# Side-chain replacements in a nanobody designed against a phosphoesterase

The target phosphoesterase sequence: MAEFFFTADQHFAHESIITYCDRPFANAQEMDEMLILKHNEVVGQYDRVVHAGDFTFNDKEYAARIIKRLNGIHTFLRGNHDRWLHRNHPTQWSKTFDKQHLVVCHYAMRVWNRSHFNSWQLYGHSHGRLPPEGKQWDVGVDNNNYYPVSFEQVKKIMAGRPDNFNYVYRPDFKNWVLGEK

The starting nanobody, numbered sequentially along its chain: QVQLQESGGGLVQAGGSLKLSCTASGLTSNLYAMGWFRQIARKKREFVASIDFLTDETNYLDSVKGRFIISRDDAKNTLYLQMNSLKPEDTAVYYCAATSEYGNTEPEEVYNYWGQGTQVTVSS

Folding the sequences together gives this model.
């Protein structure tokens, strides 16, 4: 059975990201090889991978070579630096898994589709520096030991996360709507 | 919301040629790849050829390499398969497939849009 995985912010071939994010790699070549290795340790040939952006700053020929080395069937959302994708390429993705709605975007959102019904939001861009609010999680490699995050892992994470601030079935819903504490 | 329509199938003598066409319509701007698959009677559908739209790289089933040529016309949103030196074992229903997802273009699991198929019959 095919599994879903989520990831973001690999920054393949981006030497400067190593310093900016304090990544434990000597250079971009070593980083790229380790990112590919870790991806392929968990992602099977027919698994689905949703990328929340910032895959590579490089051109489409380079992106194609990296994609060939990565297991799985990939959906890409355009991040800040994915110039290899058309400027009109999709920036959001959503799916309902057994009545649980999930929204993926490169950015952490204040509200998202069905967030008032406790839907989940996966994001990147922040490199582990932006704490999630409610049912959110940063799926960028910097926040996840350089691994893609499986949907099973996302379920476990979200079970430990607080309800969305606007969840309509929480016991204190009326208090926050009225601005009371 | 991509629709695929094949044409060009038919009956041909061994050693002959056919050119299959597949026209894509709908939301085609995000397509990553297209390909051809075939189903020989009572067998699983098998990969024949593909072309990706990122780098124009082509891939072929080994048994058709050198005989079949995949190509495309972006202006017409049309994929072609030129089939030369046809053999009776090439007899099959040929399917056009397309995808907006990225990956290895040989497994059918990558493709999320499929045509209805066109019959190719190669007589001895």
């Amino acid at each position: 059975m095919a599994e879903f995985f989520f990831t973001a912010d690999q920054h393949f071939a981006h030497e400067s990201i190593i310093t900016y994010c304090d990544r434990p790699f000597a250079n971009a070549q070593e980083m790229d090889e380790m990112l590919i290795l870790k991806h392929n340790e968990v992602v099977g040939q027919y698994d689905r991978v949703v990328h929340a952006g910032d895959f590579t700053f490089n051109d489409k020929e380079y992106a194609a070579r990296i994609i060939k080395r990565l297991n799985g069937i990939h959906t890409f959302l355009r991040g800040n630096h994915d110039r290899w994708l058309h400027r009109n390429h999709p920036t959001q993705w959503s799916k309902t898994f057994d009545k649980q709605h999930l929204v993926v975007c490169h950015y952490a959102m204040r509200v998202w589709n069905r967030s008032h019904f406790n839907s989940w939001q996966l994001y990147g861009h922040s490199h582990g520096r932006l704490p999630p609010e409610g049912k959110q999680w940063d799926v960028g490699v910097d926040n996840n030991n350089y691994y893609p995050v499986s949907f099973e892992q996302v379920k476990k994470i979200m079970a430990g996360r607080p309800d969305n601030f606007n969840y309509v079935y929480r016991p204190d819903f009326k208090n926050w709507v009225l601005g009371e504490k | 919301q991509v629709q695929l329509q094949e044409s060009g199938g038919g009956l041909v003598q061994a050693g002959g040629s056919l050119k299959l066409s597949c026209t894509a319509s709908g939301l085609t701007s995000n397509l990553y790849a297209m390909g051809w698959f075939r189903q020989i009677a009572r067998k699983k559908r098998e990969f024949v050829a593909s072309i990706d739209f990122l780098t124009d790289e082509t891939n072929y089933l080994d048994s058709v390499k050198g005989r079949f040529i995949i190509s495309r016309d972006d202006a017409k949103n049309t994929l072609y398969l030129q089939m030369n030196s046809l053999k009776p074992e090439d007899t099959a229903v040929y399917y056009c497939a397309a995808t907006s997802e990225y990956g290895n273009t040989e497994p059918e699991e990558v493709y999320n849009y499929w045509g209805q198929g066109t019959q190719v019959t190669v007589s001895s």

The site on the target spans a helical stretch (Lys60, Glu61, Ala64, Ile67, Lys68), strand residues (Arg48, Ile73 to Phe76) and loops carrying Gln45, Tyr46, Trp84, His86 and His89. The binder's CDR2 faces the helix, while its CDR3 lies along the strands and reaches target Tyr46. All structures and outcomes here come from computation, not experiment.

## Round 1: L54H, P107I and E109H

The L54H/P107I/E109H variant is predicted to bind far less strongly than the starting design. Binder Leu54 rests against target Lys60, Ala64 and Trp84, whereas the more polar histidine reaches only Lys60. In CDR3, residue 107 moves from target Tyr46 to Gln45, residue 109 loses its backbone hydrogen bond to target Arg48, and Val110 leaves target Ile73.

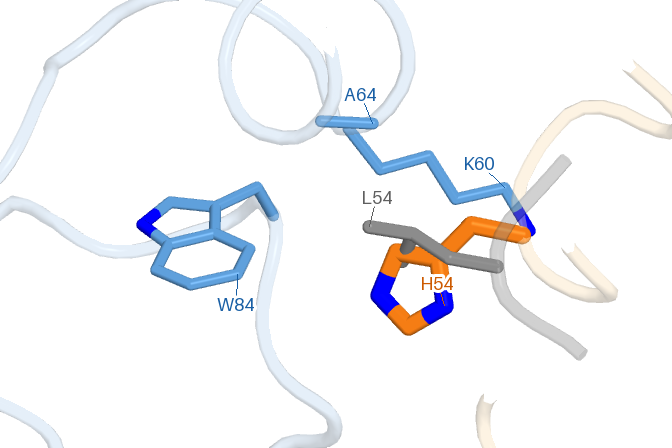
L54H beside target Lys60, Ala64 and Trp84, with the old side chain gray, the new one orange and target residues blue. In every panel, a dashed line is a polar contact in that particular model; only those that persist from model to model count as bonds in the text.

## Round 2: T55I, E57R and Y102I

In the modelled complex, the T55I/E57R/Y102I variant binds far less favorably than the starting design. Reversing the charge of binder Glu57 removes its salt bridge with target Lys68. Binder Ile102 keeps tyrosine's contacts with target Ile67 and Phe76 but misses Trp84. New contacts from Ile55 and CDR1 apparently do not compensate.

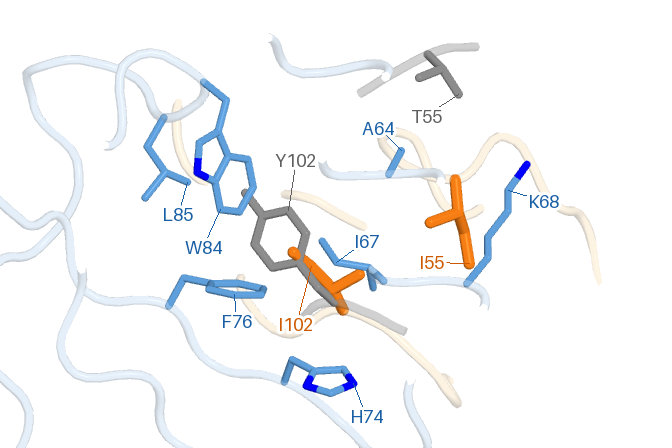
Y102I and T55I near target Ala64, Ile67, Lys68, Phe76 and Trp84.

## Round 3: L54Q and E109R

Relative to the starting design, L54Q with E109R is predicted to disfavor complex formation strongly. Binder Arg109 keeps glutamate's contacts and adds target Ile73, though it brings positive charge toward target Arg48. Binder Gln54, like histidine, loses target Ala64 and Trp84, suggesting that this nonpolar patch suits leucine better.

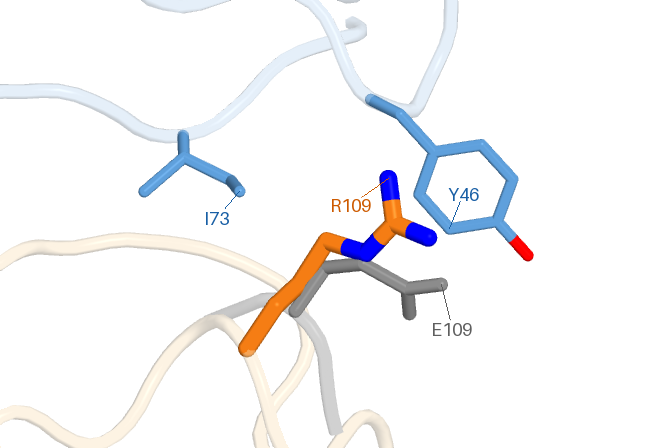
E109R beside target Tyr46 and Ile73.

## Round 4: N30D, L54K and Y102R

The N30D/L54K/Y102R variant is expected to bind much more weakly than the starting design. It has no reliable placement, so its contacts are unknown. Putting charges where binder Leu54 and Tyr102 cover nonpolar target surface is a plausible cause.

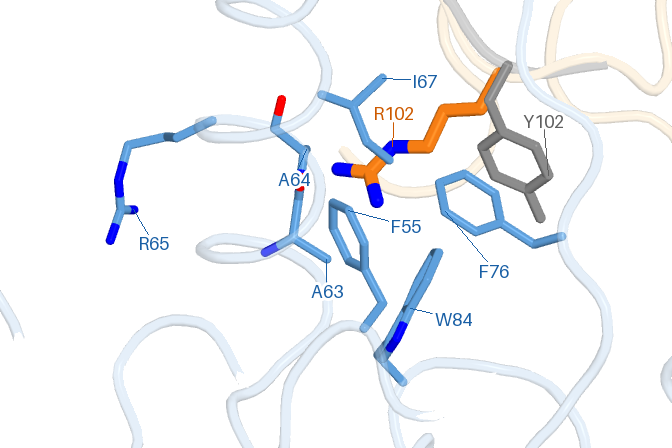
Y102R, laid onto the earlier pose, near target Ile67, Phe76 and Trp84.

## Round 5: T55N and Y102H

In the computed complex, the T55N/Y102H variant binds much less favorably than the starting design. Binder Asn55 touches target Glu61 just as threonine does. Binder His102 preserves the backbone hydrogen bond with target His74 but loses Trp84, so a smaller, more polar ring may fill this hydrophobic site less well.

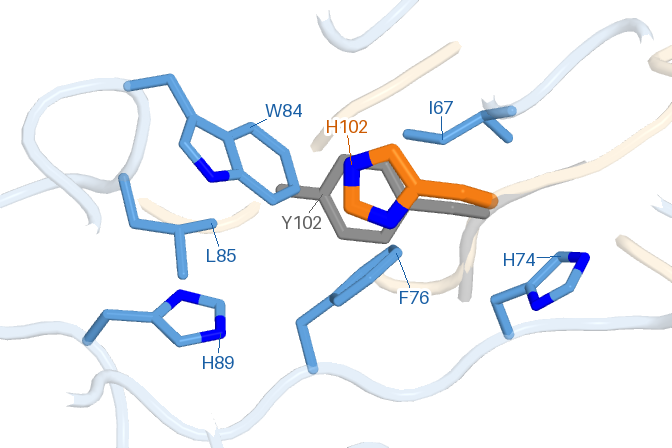
Y102H among target Ile67, His74, Phe76 and Trp84.

## Round 6: L54Q, Y102F and G103Y

Together, L54Q, Y102F and G103Y are expected to disfavor complex formation strongly relative to the starting design. The model finds no dependable pose. Binder Gly103 lies close to target Gly72 and His74, where a ring might crowd the strand, but the three effects cannot be separated.

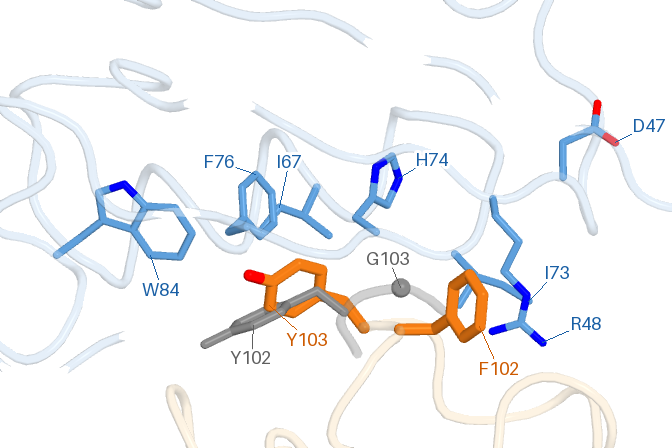
Y102F and G103Y, laid onto the earlier pose, near target Ile67, Ile73, His74 and Trp84.

## Round 7: Y102F, E109N and V110L

The Y102F/E109N/V110L variant is predicted to bind far less strongly than the starting design. Binder Phe102, lacking only tyrosine's hydroxyl, also loses target Trp84. Binder Asn109 and Leu110 only graze the target, and Pro107 leaves target Tyr46. This loosening may outweigh new contacts at target His89 and Ile73.

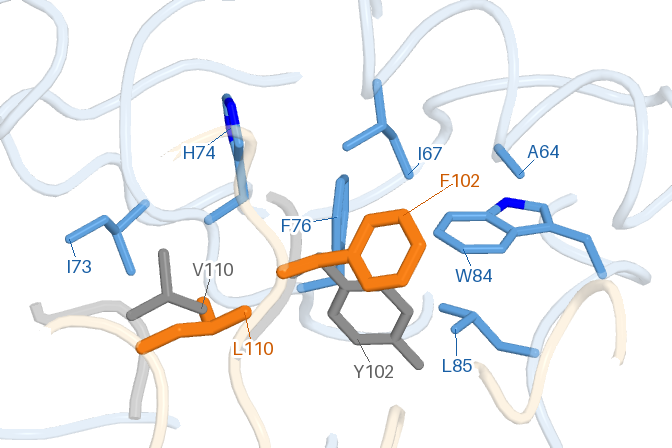
Y102F and V110L with target Ile67, Ile73, Phe76 and Trp84.

## Round 8: T105L, P107I and V110L

In the modelled complex, the T105L/P107I/V110L variant binds more favorably than the starting design, and it becomes the best design so far. Binder Pro107 touches only target Tyr46, while isoleucine spans both Tyr46 and Ile73. Binder Leu110 keeps valine's contact with Ile73, and residue 105 has no lasting contact in either form. Fuller hydrophobic coverage is a likely explanation. P107I and V110L each appeared in a poorer variant earlier, so accompanying replacements matter.

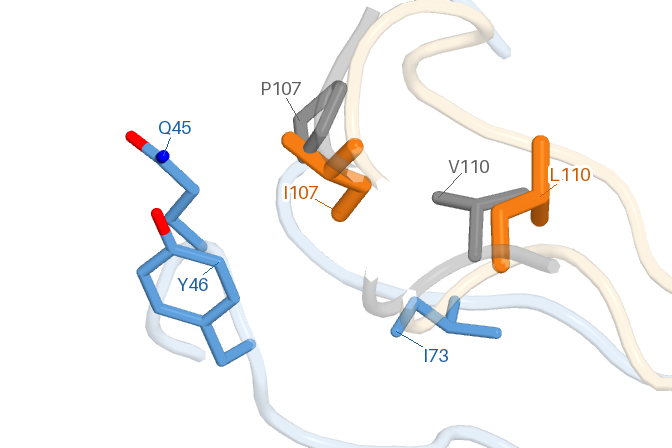
P107I and V110L beside target Gln45, Tyr46 and Ile73.

## Round 9: Y32R and E101R

Relative to the best design so far, Y32R with E101R is predicted to disfavor complex formation strongly. Binder Glu101 forms a salt bridge with target Arg48 and a hydrogen bond to Thr75. Arginine loses both and sets like charges close together, which is probably repulsive. Binder Arg32 also gives up tyrosine's contacts with target Leu85 and His89.

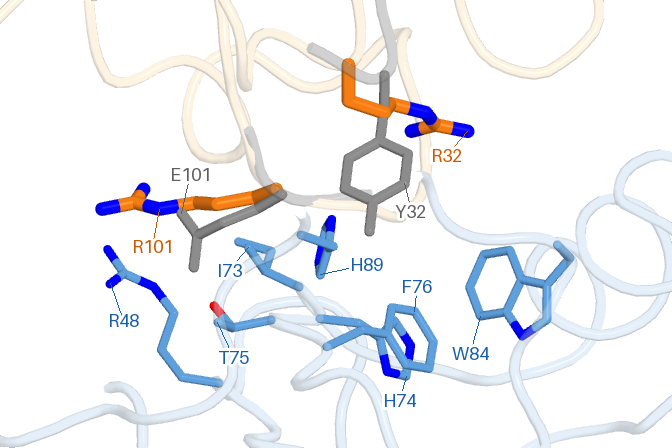
E101R and Y32R near target Arg48, Thr75 and His89.

## Round 10: I107P and E108P

The I107P/E108P variant is expected to bind much less strongly than the best design so far. Neither proline engages the target, and binder residues 107, 109 and 110 lose their packing against target Tyr46 or Ile73. Since Pro107 reaches Tyr46 in the starting design, the consecutive prolines may be constraining the loop unfavorably.

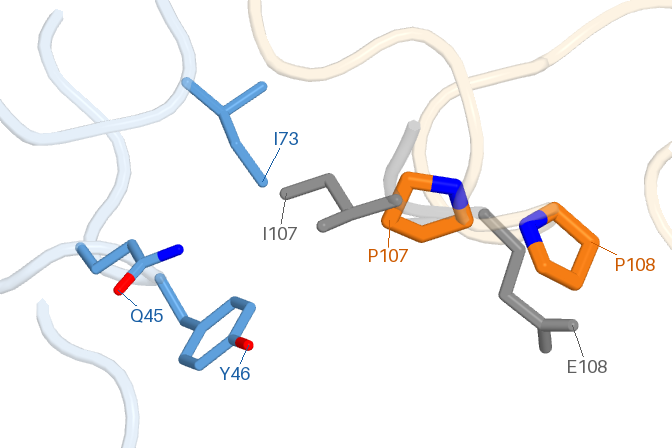
I107P and E108P near target Gln45, Tyr46 and Ile73.

## Round 11: T99S and E101N

In the computed complex, the T99S/E101N variant binds more favorably than the best design so far, and both replacements are kept. Binder Asn101 gives up the salt bridge with target Arg48 but still touches Ile73 and hydrogen-bonds to Thr75. A neutral amide may serve here because it is less costly to bury than a carboxylate. Binder Tyr102 gains target Lys68, Leu110 slips from target Ile73, and residue 99 stays out of contact.

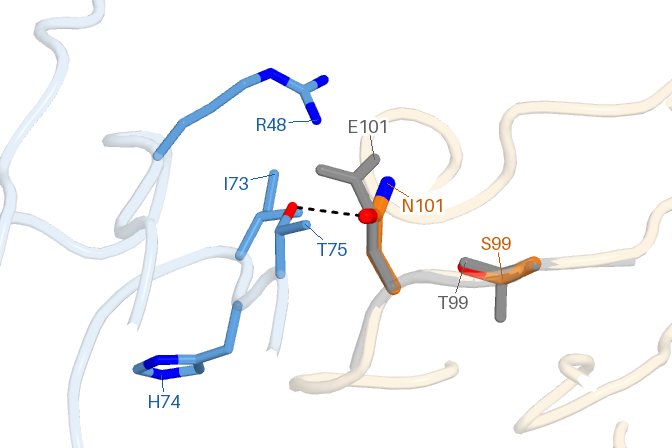
E101N and T99S with target Arg48, Ile73 and Thr75.

## Round 12: S29P, Y32V and L54I

Relative to the best design so far, S29P, Y32V and L54I are expected to disfavor complex formation. The binder adopts another pose, in which these positions lose their contacts with target His86, Leu85, His89, Lys60 and Ala64. Isoleucine is as nonpolar as leucine, so shape may also matter at binder position 54.

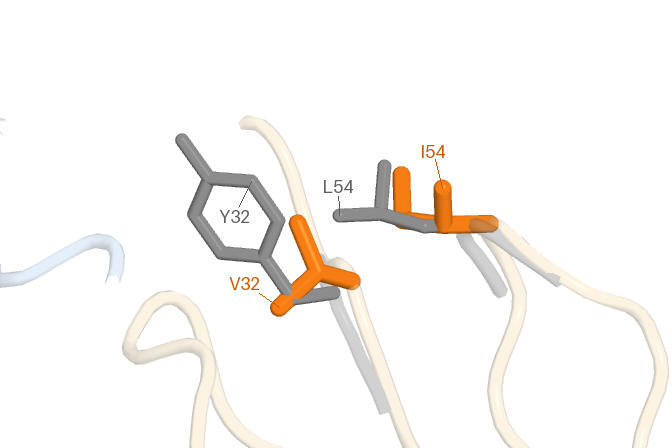
Y32V and L54I, with the old binder laid onto the new pose and no target residue near enough to draw.

## Round 13: Y32K, Y102R and L110F

The Y32K/Y102R/L110F variant is predicted to bind far more weakly than the best design so far. As with the earlier Y102R variant, its placement is uncertain. Binder Tyr102 now lies against target Ala64, Ile67 and Lys68, a nonpolar, positively edged surface that seems ill suited to arginine.

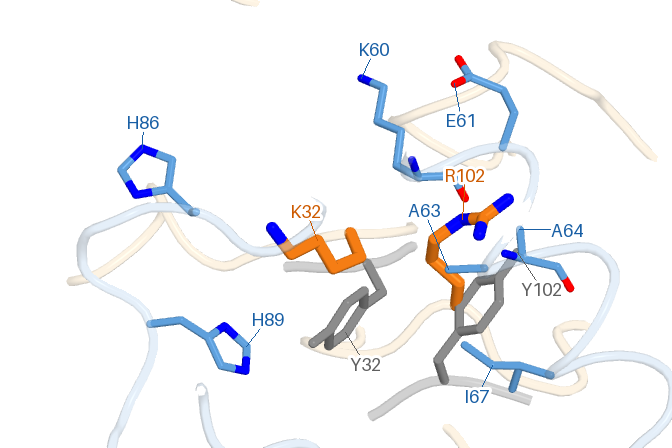
Y102R and Y32K, laid onto the earlier pose, near target Ala64, Ile67, His86 and His89.

## Round 14: T28I, Y32L and E108I

In the modelled complex, the T28I/Y32L/E108I variant binds more favorably than the best design so far and is carried forward. None of the new side chains holds a steady target contact, and binder Leu32 forfeits tyrosine's contacts with target Leu85 and His89. Binder Leu54 does regain target Trp84, but the contacts otherwise leave the gain unexplained.

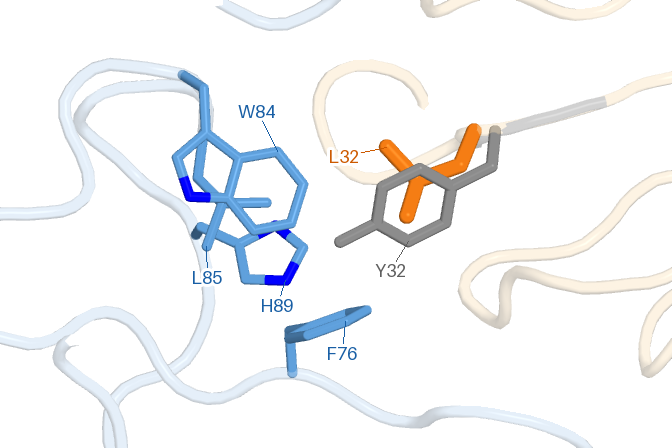
Y32L near target Trp84, Leu85 and His89.

## Round 15: N30S and G103Y

Relative to the best design so far, N30S with G103Y is predicted to disfavor complex formation strongly. Where glycine only skims the target, binder Tyr103 hydrogen-bonds to target Gln45 and presses on Gly72 and Ile73. However, binder Glu109 leaves target Tyr46, and the shorter Ser30 loses target His89. The added ring may disturb CDR3 despite its new contacts.

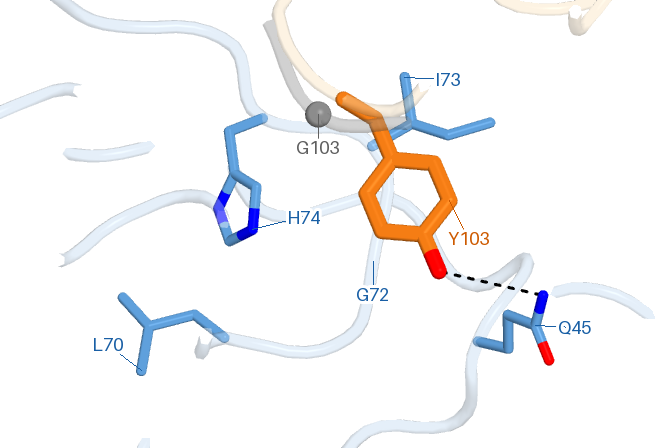
G103Y beside target Gln45, Gly72 and Ile73.

## Round 16: S29K, L54I and Y102H

The S29K/L54I/Y102H variant is predicted to bind less strongly than the best design so far. The pose changes, as it did with the earlier L54I variant. Binder His102 moves from the target helix to Thr75, His89 and Pro90, Ile54 abandons leucine's patch, and Lys29 loses serine's contact with target His86.

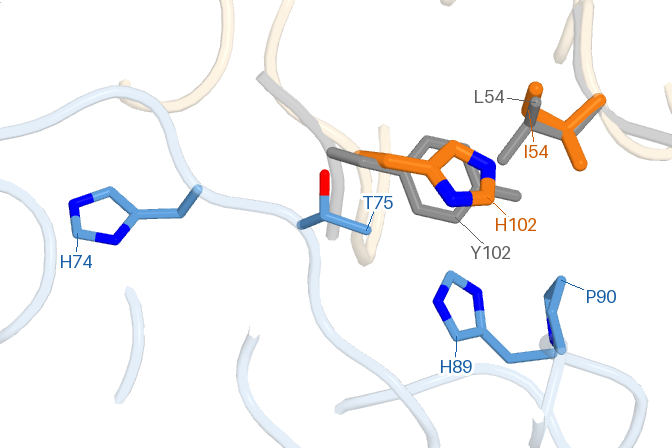
Y102H and L54I, with the old binder laid onto the new pose, near target His74, Thr75, His89 and Pro90.

## The final design

The best design overall comes from round 14 and carries T28I, Y32L, T99S, E101N, T105L, P107I, E108I and V110L. It is predicted to bind far more favorably than the starting design, with a confidently modelled interface.

Its sequence: QVQLQESGGGLVQAGGSLKLSCTASGLISNLLAMGWFRQIARKKREFVASIDFLTDETNYLDSVKGRFIISRDDAKNTLYLQMNSLKPEDTAVYYCAASSNYGNLEIIELYNYWGQGTQVTVSS

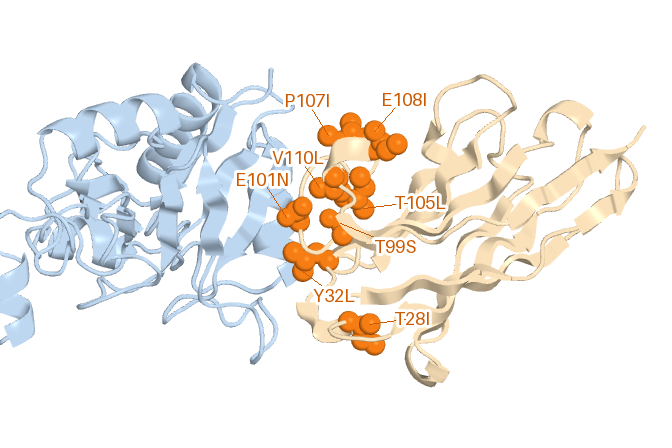
The final complex, with the target pale blue, the binder pale orange and side chains that differ from the start as orange spheres.

## What the target wants from a binder

The predictions favor binder Leu54 over target Lys60, Ala64 and Trp84, and binder Tyr102 against the target helix, with its backbone bonded to target His74. Every variant altering either residue fares worse, although none does so in isolation. They also favor a branched hydrophobic residue at binder position 107, spanning target Tyr46 and Ile73, and a neutral hydrogen-bonding residue at binder position 101, facing target Thr75. Binder Glu109 holds target Tyr46 and, through its backbone, Arg48. Binder Asp52 pairs with target Lys68, while binder Ser29 and Asn30 meet the target loop from His86 to Pro90.

The predictions disfavor positive charge near target Arg48 or Lys68, polar substitutes for binder Leu54, a bulky ring in place of binder Gly103, and consecutive prolines at binder positions 107 and 108.